The target is bacterial 6-carboxy-5,6,7,8-tetrahydropterin synthase.

Target sequence: MYYVTKRLEISAAHRLDLSYESKCTSMHGHNWIITVHCRAEELNADGMVVDFTDIKRTVLGALDHRCLNDILPFNPTAENIARWICDNVEHCYRVDVRESEGNTASYEKDL

Starting antibody Fv, with heavy (HC) and light (LC) chains each numbered sequentially: VH: QVQLVQSGAEVKKPGASVKVSCKASGYTFADYSMHWVRQAPGQGLEWMGYILPRAEFIKYNEKFKGKATMTSDTSASTAYMELSSLRSDDTAVYYCARLGTPSDKRDYWGQGTTVTVSS VL: DIVMTQSPSTLSASVGDRVTITCKASQSVDWYLAWYQQKPGKAPKLLISDASTLQSGVPSRFSGSGSGTEFTLTISSLQPDDFATYFCQQYLSSPVTFGQGTKLEIK

Predicted structure:
Amino acid sequence: MYYVTKRLEISAAHRLDLSYESKCTSMHGHNWIITVHCRAEELNADGMVVDFTDIKRTVLGALDHRCLNDILPFNPTAENIARWICDNVEHCYRVDVRESEGNTASYEKDL
Amino acid sequence: QVQLVQSGAEVKKPGASVKVSCKASGYTFADYSMHWVRQAPGQGLEWMGYILPRAEFIKYNEKFKGKATMTSDTSASTAYMELSSLRSDDTAVYYCARLGTPSDKRDYWGQGTTVTVSS
Amino acid sequence: DIVMTQSPSTLSASVGDRVTITCKASQSVDWYLAWYQQKPGKAPKLLISDASTLQSGVPSRFSGSGSGTEFTLTISSLQPDDFATYFCQQYLSSPVTFGQGTKLEIK
């Protein structure tokens, strides 16, 4: 099994629809640290699990400098962002999303 | 007032291609995803994918990868979907839609474009 | 892919009846589920989003409930305008998937 990891940073705004009042219910921005974990049993014709440039293009192309409440169909929590990225990156099995220092959410596909 | 207006019905022979248009008005076209959904005669709804025009990001349902090509023209506020190498089982109604998001939970659907593939 | 299975496939009912349509997901979709109504020759119309949130302009006789893997659309007192096909849709996981539909017919 071959493994690759790509760490990315995006700038994006979001707000959360919560059952209680919080600063998170108002639009605010973060510099998000995203770690994308991919794997494959066999490498492609170029000897890669996935091209790191393709990972970057997918994540930045969709999310960077965006209001996530405009583009995602669900409440854009760090957990849901992690799942979304994992669903949209080929060979991805895990995504870590750091919203701010000390606040990281992860999504991992079942094996 | 958000409105999506699709191009008219098409009749094609097997092996041809067709390009369906979806012209948007009443909102900033580039800032919202445009989804495509198909419905074969007497069948349910199938999500084909979406485009984010500003980002030029496209997500295809794997079932339609290689069959469908989604593009957009932001200056014309128009999304396009081209179907290639048409077969009789591509006969369906094709909808464009701006589906709900946390910012705006309403849906906006085009009227549908009927594509008929017959020899 | 998350498979959405509706039951029943066809439902016969009379005006004034209470009807219930069930949607089952093959894995949890939390509450990211919508209900649509579709009449012949028309685009689908969104009735309910986020499992239970009624869309503006939709009559209060429509309600949705459930979370996780099991969801229910209820029409408390069926009206003539309600005879249509109903679809559930999950939008948590890609690809977005719809149930196969439930056709609600006049008994």

Every structure and every effect on binding described here is computed by a prediction model rather than measured.

## Design 1: HC 55

What happens when HC Ala55Leu enlarges a small side chain in CDR-H2?

Result: The design is predicted to bind far worse than the starting sequence, which remains the parent sequence. HC Ala55 rests against target Gly61, whereas the leucine variant cannot be placed reliably on the target. Glycine lets a partner approach the backbone closely, so there is probably little room for more than a methyl group.

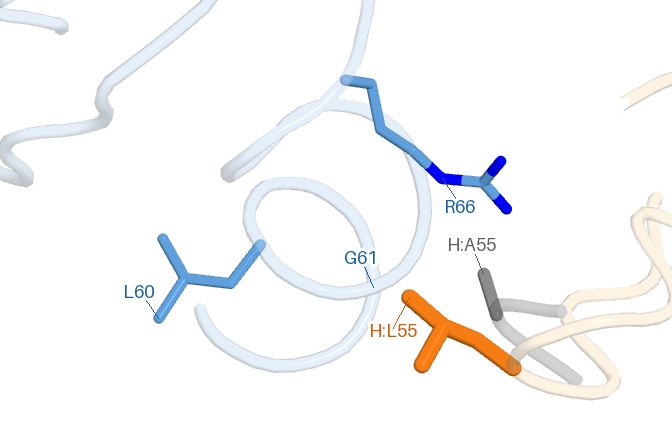
HC Ala55Leu near target Leu60, Gly61 and Arg66, with the old side chain gray, the new one orange and target residues blue. In every panel, a dashed line is a polar contact in that particular model; the description keeps to bonds found in a majority of the models.

## Design 2: HC 102

How does HC Pro102Arg, exchanging a rigid ring for a long, positive side chain in CDR-H3, affect binding?

Result: Predicted affinity is much higher, and this becomes the parent sequence. Proline lay against target Asn69, Pro73 and Phe74. Arginine keeps those contacts, reaches target Asn75, forms a salt bridge with Asp17 and hydrogen-bonds to the Pro73 backbone. Its own backbone also pairs with that of target Asn69 and Leu72. The gain plausibly reflects both the matched charge and a backbone NH, which proline lacks.

Elsewhere, HC Thr101 now meets target Ile71 and LC Leu92 meets target Phe74, while HC Leu52 leaves target Ile71 and LC Tyr32 loses its hydrogen bond to target Asn80.

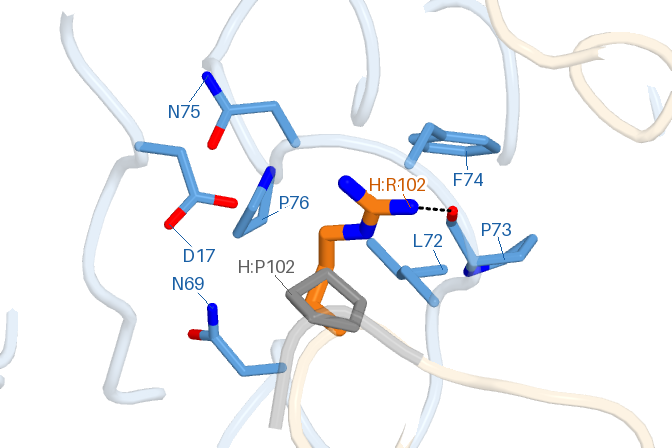
HC Pro102Arg with target Asp17, Asn69 and the stretch from Leu72 to Pro76.

## Design 3: HC 54, 57 and 103

What should we expect from HC Arg54Glu + HC Phe57His + HC Ser103Asp, spanning CDR-H2 and CDR-H3?

Result: It comes out far behind the parent sequence in the prediction, with no dependable binding geometry. HC Arg54 sat near the like-charged target Arg66, so reversing its charge looks helpful. However, HC Phe57 touched target Thr58 and Asn88, and HC Ser103 hydrogen-bonded to target Asn69 and Asp70. An aspartate there may repel Asp70, though the mutations cannot be judged separately.

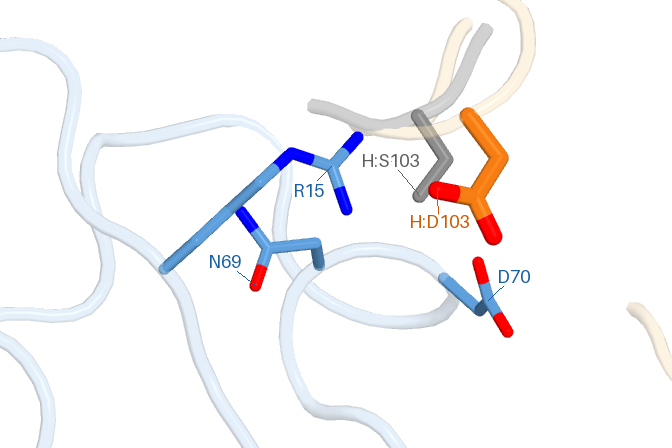
HC Ser103Asp, overlaid on the parent pose, beside target Arg15, Asn69 and Asp70.

## Design 4: HC 55, HC 103 and LC 92

Where does HC Ala55Ser + HC Ser103Gln + LC Leu92Glu rank?

Result: The predicted effect is strongly negative. In CDR-L3, LC Leu92 lay against target Phe74 and Arg83. Glutamate might pair with the arginine but would suit the aromatic ring poorly, and glutamine may be too long for the hydrogen bonds of HC Ser103. With no trustworthy model of this complex, the cause stays open.

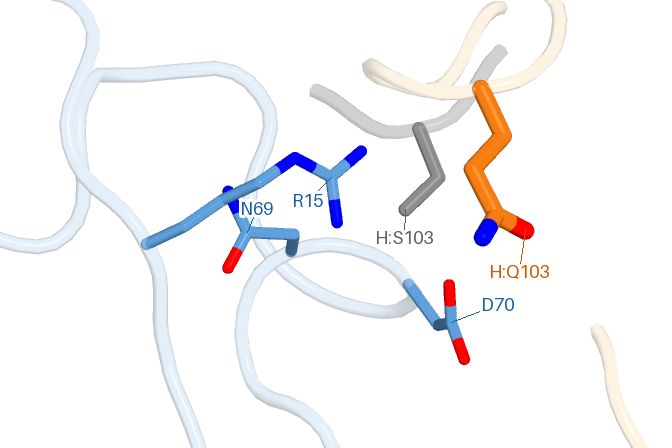
HC Ser103Gln, placed on the parent pose, near target Arg15, Asn69 and Asp70.

## Design 5: HC 57 and LC 92

Does HC Phe57Ile + LC Leu92Asp help or hurt?

Result: Predicted affinity is much lower, and the antibody's placement becomes uncertain. Isoleucine keeps a nonpolar group where HC Phe57 met target Thr58 and Asn88, while aspartate puts a charge where LC Leu92 covered target Phe74. The latter is the harsher chemical change, but either could contribute.

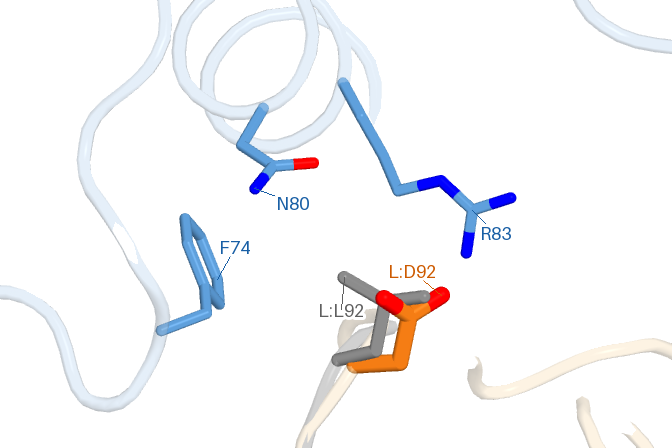
LC Leu92Asp, superimposed on the parent pose, with target Phe74, Asn80 and Arg83.

## Design 6: HC 52 and 100

What follows when HC Leu52Ile + HC Gly100Ile puts isoleucine into both CDR-H2 and CDR-H3?

Result: The pair is predicted to bind much worse, and no clear complex emerges. In the parent sequence HC Leu52 leans on target Ala62, and HC Gly100 just grazes target Pro73. Isoleucine branches close to the backbone, so it may distort either loop, particularly where it replaces a flexible glycine.

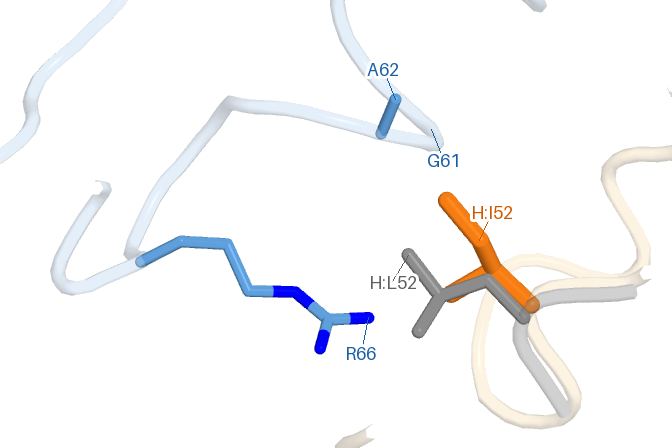
HC Leu52Ile, overlaid on the parent pose, near target Gly61, Ala62 and Arg66.

## Design 7: HC 56

What does removing a negative charge from CDR-H2 with HC Glu56Leu do?

Result: Predicted affinity is essentially unchanged, and the parent sequence is retained. Neither glutamate nor leucine makes a lasting contact with the target, which probably explains why such different side chains fare alike.

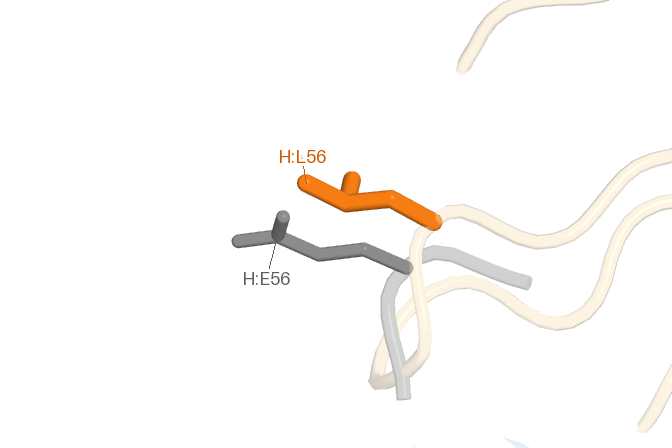
HC Glu56Leu, with no target residue near enough to be drawn.

## Design 8: LC 92

How does an aromatic ring fare in CDR-L3, with LC Leu92Tyr?

Result: This design falls far behind in the prediction. Leucine fitted against target Phe74 and Arg83, and tyrosine could in principle stack with either, yet the model finds no convincing arrangement. The site seems sensitive to shape, and the rigid ring may be too large.

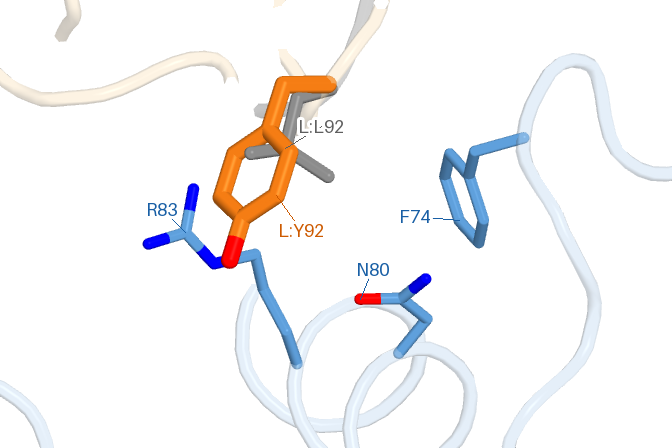
LC Leu92Tyr, placed on the parent pose, beside target Phe74, Asn80 and Arg83.

## Design 9: LC 91 and 94

What about LC Tyr91Trp + LC Ser94Glu, in the same loop?

Result: Binding is predicted to be far worse, with no settled orientation on the target. LC Tyr91 rested on target Pro73, and LC Ser94 sat against target Asp87, hydrogen-bonding to it through its own backbone. Glutamate could repel that aspartate, tryptophan could crowd the proline, or both.

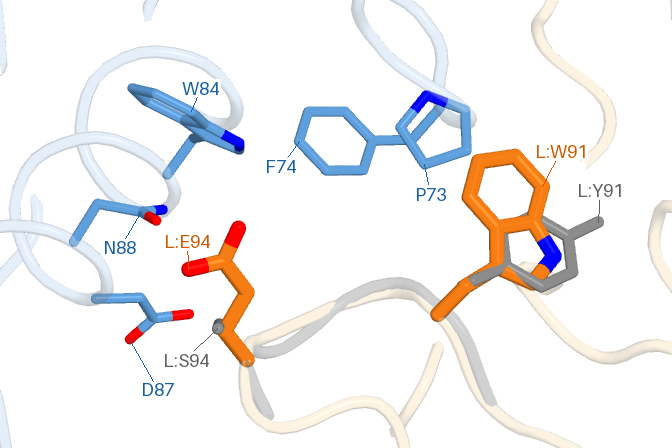
LC Tyr91Trp + LC Ser94Glu, overlaid on the parent pose, with target Pro73, Phe74, Trp84, Asp87 and Asn88.

## Design 10: HC 52, HC 101 and LC 32

Which way do the larger aromatics of HC Leu52Tyr + HC Thr101Trp + LC Tyr32Trp move the prediction?

Result: The predicted effect is large and negative. HC Leu52 touched target Ala62, while HC Thr101 hydrogen-bonded to the target Asn69 backbone and lay against Asp70 and Ile71. In CDR-L1, LC Tyr32 met target Phe74 and hydrogen-bonded to the Asn75 backbone. The new rings may overfill these sites, but there is no reliable structure to show which matters.

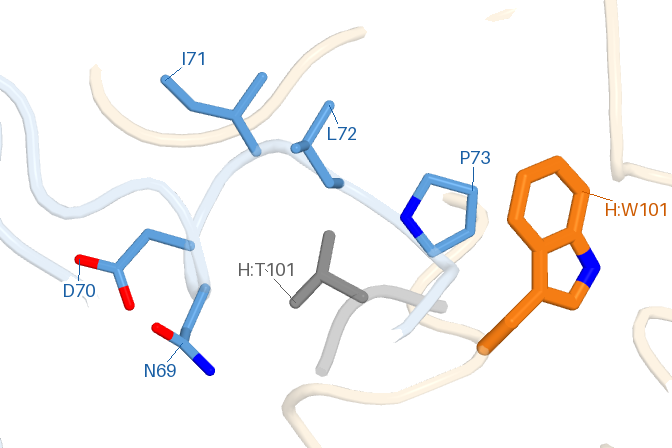
HC Thr101Trp, superimposed on the parent pose, alongside target Asn69 through Pro73.

## Design 11: LC 92

How does a small polar side chain compare, in LC Leu92Ser?

Result: Predicted affinity is far lower, and the binding mode is no longer well defined. Serine presumably cannot replace leucine's nonpolar contact with target Phe74 and Arg83. Taken with the tyrosine variant, this suggests a need for a medium-sized hydrophobic residue.

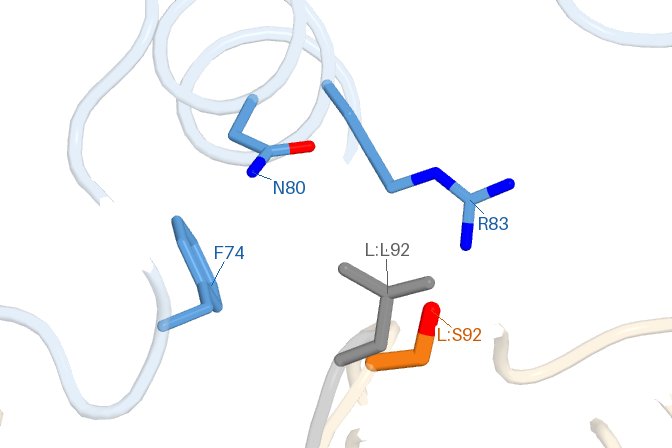
LC Leu92Ser, placed on the parent pose, near target Phe74, Asn80 and Arg83.

## Design 12: HC 103

What is the effect of making a CDR-H3 position nonpolar with HC Ser103Val?

Result: The design is predicted to bind much worse and cannot be docked with confidence. Serine hydrogen-bonded to the backbone of target Asn69 and Asp70 and to the Asp70 side chain. Valine is bulkier and has no hydroxyl, so it likely disrupts this tight polar network.

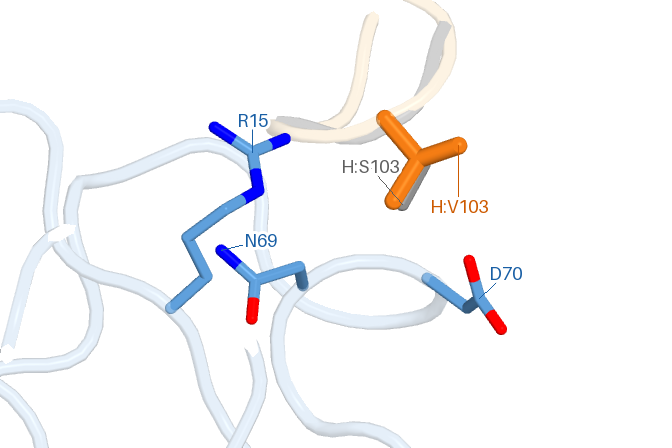
HC Ser103Val with target Arg15, Asn69 and Asp70.

## Design 13: HC 100

What happens when HC Gly100Leu adds a side chain to CDR-H3?

Result: It lands far behind in the prediction, without a credible bound structure. Glycine only brushed target Pro73, so the contacts do not explain the loss. The loop may need glycine's small size or backbone freedom, which would also fit the earlier design containing HC Gly100Ile.

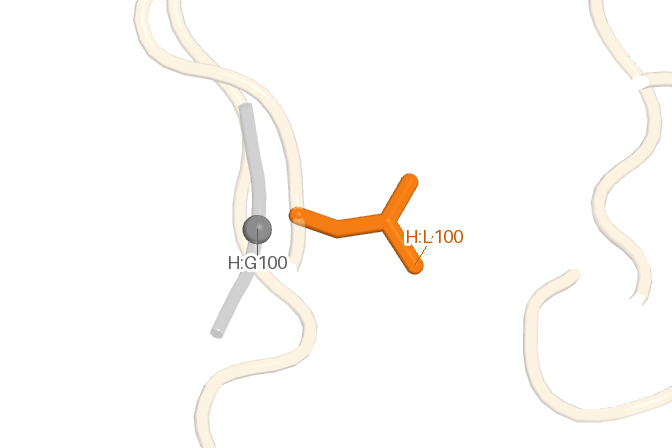
HC Gly100Leu, overlaid on the parent pose, with no target residue close enough to draw.

## Design 14: HC 102, HC 103 and LC 92

How does HC Arg102Met + HC Ser103Thr + LC Leu92Asp compare with the parent sequence?

Result: Its predicted affinity is much lower, and its position on the target is unresolved. Methionine cannot keep the salt bridge to target Asp17. Threonine retains a hydroxyl but adds bulk beside target Asn69 and Asp70, and aspartate removes hydrophobic cover from target Phe74. Any of these could be costly.

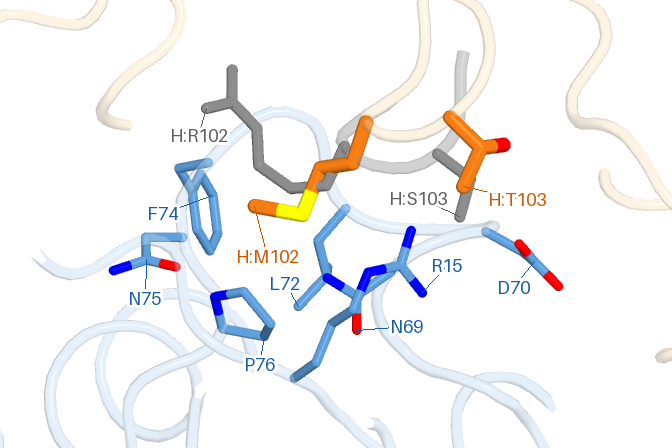
HC Arg102Met + HC Ser103Thr, placed on the parent pose, with target Arg15, Asn69, Asp70, Leu72 and Phe74 through Pro76.

## Design 15: HC 33 and 56

What comes of HC Ser33Phe + HC Glu56Leu, which adds hydrophobic residues to CDR-H1 and CDR-H2?

Result: The design comes out ahead in the prediction, and both mutations enter the parent sequence. HC Ser33 had no persistent target contact, whereas phenylalanine reaches target Ile71 and Trp84. HC Tyr50 also gains a hydrogen bond to that tryptophan. HC Leu56 still does not engage the target and made little difference alone, so the gain probably comes from phenylalanine covering a hydrophobic patch.

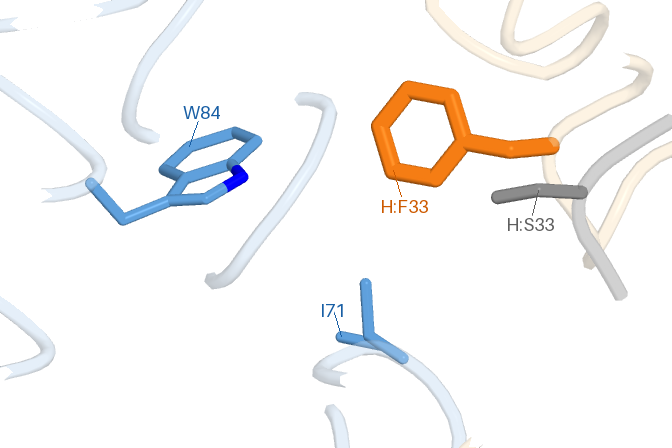
HC Ser33Phe with target Ile71 and Trp84.

## Design 16: HC 50, HC 57 and LC 31

Where does HC Tyr50Phe + HC Phe57Val + LC Trp31Tyr, trimming side chains in CDR-H2 and CDR-L1, end up?

Result: It is predicted to bind better and becomes the parent sequence. HC Phe50 trades tyrosine's hydrogen bonds to target Trp84 and Asn88 for packing against the same residues. HC Val57 keeps the contact with target Thr58, leaves Asn88 and picks up target Arg57 and Gly61. LC Tyr31 only skims target Asn75, where tryptophan had no consistent contact.

In addition, HC Lys59 touches target Asn88, LC Ser94 hydrogen-bonds to it, and LC Tyr32 regains its bond to target Asn80. Smaller side chains may let the surfaces settle together, but no single mutation can take the credit.

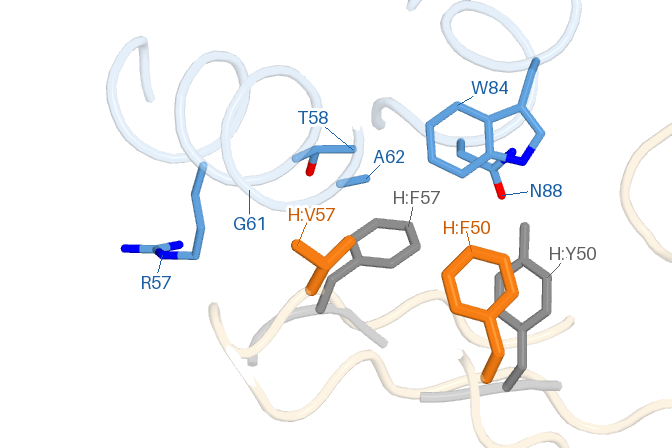
HC Tyr50Phe + HC Phe57Val with target Arg57, Thr58, Gly61, Ala62, Trp84 and Asn88.

## Design 17: HC 52

What does a polar ring do in CDR-H2, with HC Leu52His?

Result: The predicted effect is strongly negative, so the parent sequence stands. Leucine made a nonpolar contact with target Ala62, and the histidine variant yields no dependable complex. A flat, polar side chain is probably a poor partner for that methyl group.

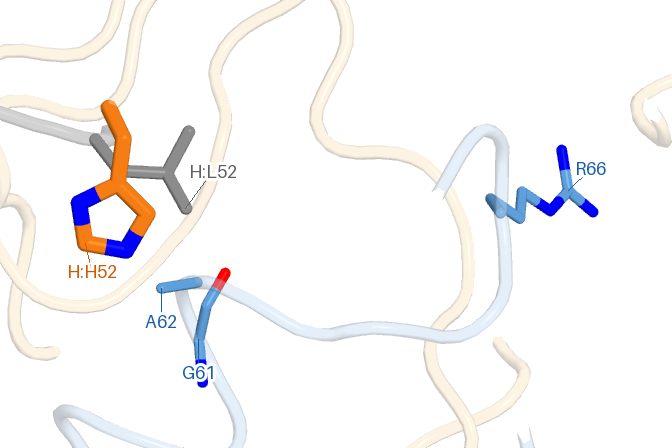
HC Leu52His near target Gly61, Ala62 and Arg66.

## What this target wants

The best overall is design 16, which is predicted to bind far better than the start. It carries HC Ser33Phe + HC Tyr50Phe + HC Glu56Leu + HC Phe57Val + HC Pro102Arg + LC Trp31Tyr.

Final sequence: VH: QVQLVQSGAEVKKPGASVKVSCKASGYTFADYFMHWVRQAPGQGLEWMGFILPRALVIKYNEKFKGKATMTSDTSASTAYMELSSLRSDDTAVYYCARLGTRSDKRDYWGQGTTVTVSS VL: DIVMTQSPSTLSASVGDRVTITCKASQSVDYYLAWYQQKPGKAPKLLISDASTLQSGVPSRFSGSGSGTEFTLTISSLQPDDFATYFCQQYLSSPVTFGQGTKLEIK

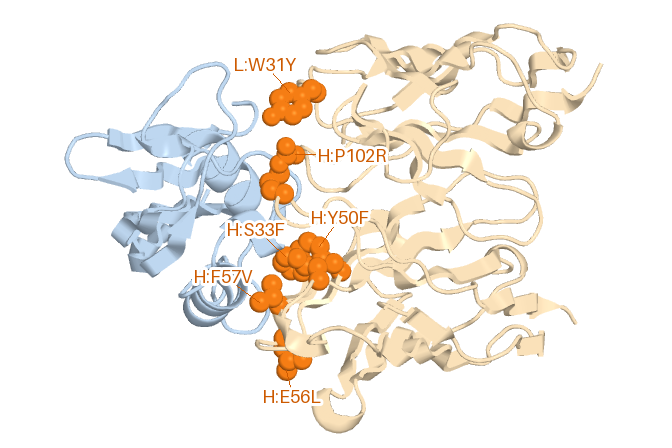
The whole final complex, with the target pale blue, the binder pale orange and side chains that differ from the start as orange spheres.

The predictions favor a CDR-H3 that hydrogen-bonds closely along target Asn69 to Pro73. That means arginine at HC 102 to reach target Asp17, a small hydroxyl-bearing serine at HC 103 beside target Asp70, and glycine at HC 100, probably for loop shape.

Around this loop, they favor hydrophobic side chains of fitting size: phenylalanine at HC 33 on target Trp84, leucine at LC 92 on target Phe74 and Arg83, leucine at HC 52 on target Ala62, and alanine at HC 55 against target Gly61. HC Phe50, HC Val57 and LC Tyr31 are supported only as a group, while HC 56 accepts either glutamate or leucine. Polar contacts complete the modelled interface, with LC Ser93 and LC Ser94 hydrogen-bonding to target Asp87, and HC Lys59 and HC Lys65 forming salt bridges with target Glu90.

The predictions argue against bulk at HC 55 or HC 100, valine at HC 103, histidine at HC 52, and either serine or tyrosine at LC 92. Acidic residues facing target Asp70 or Asp87 also look unfavorable, although that evidence comes only from combined mutations.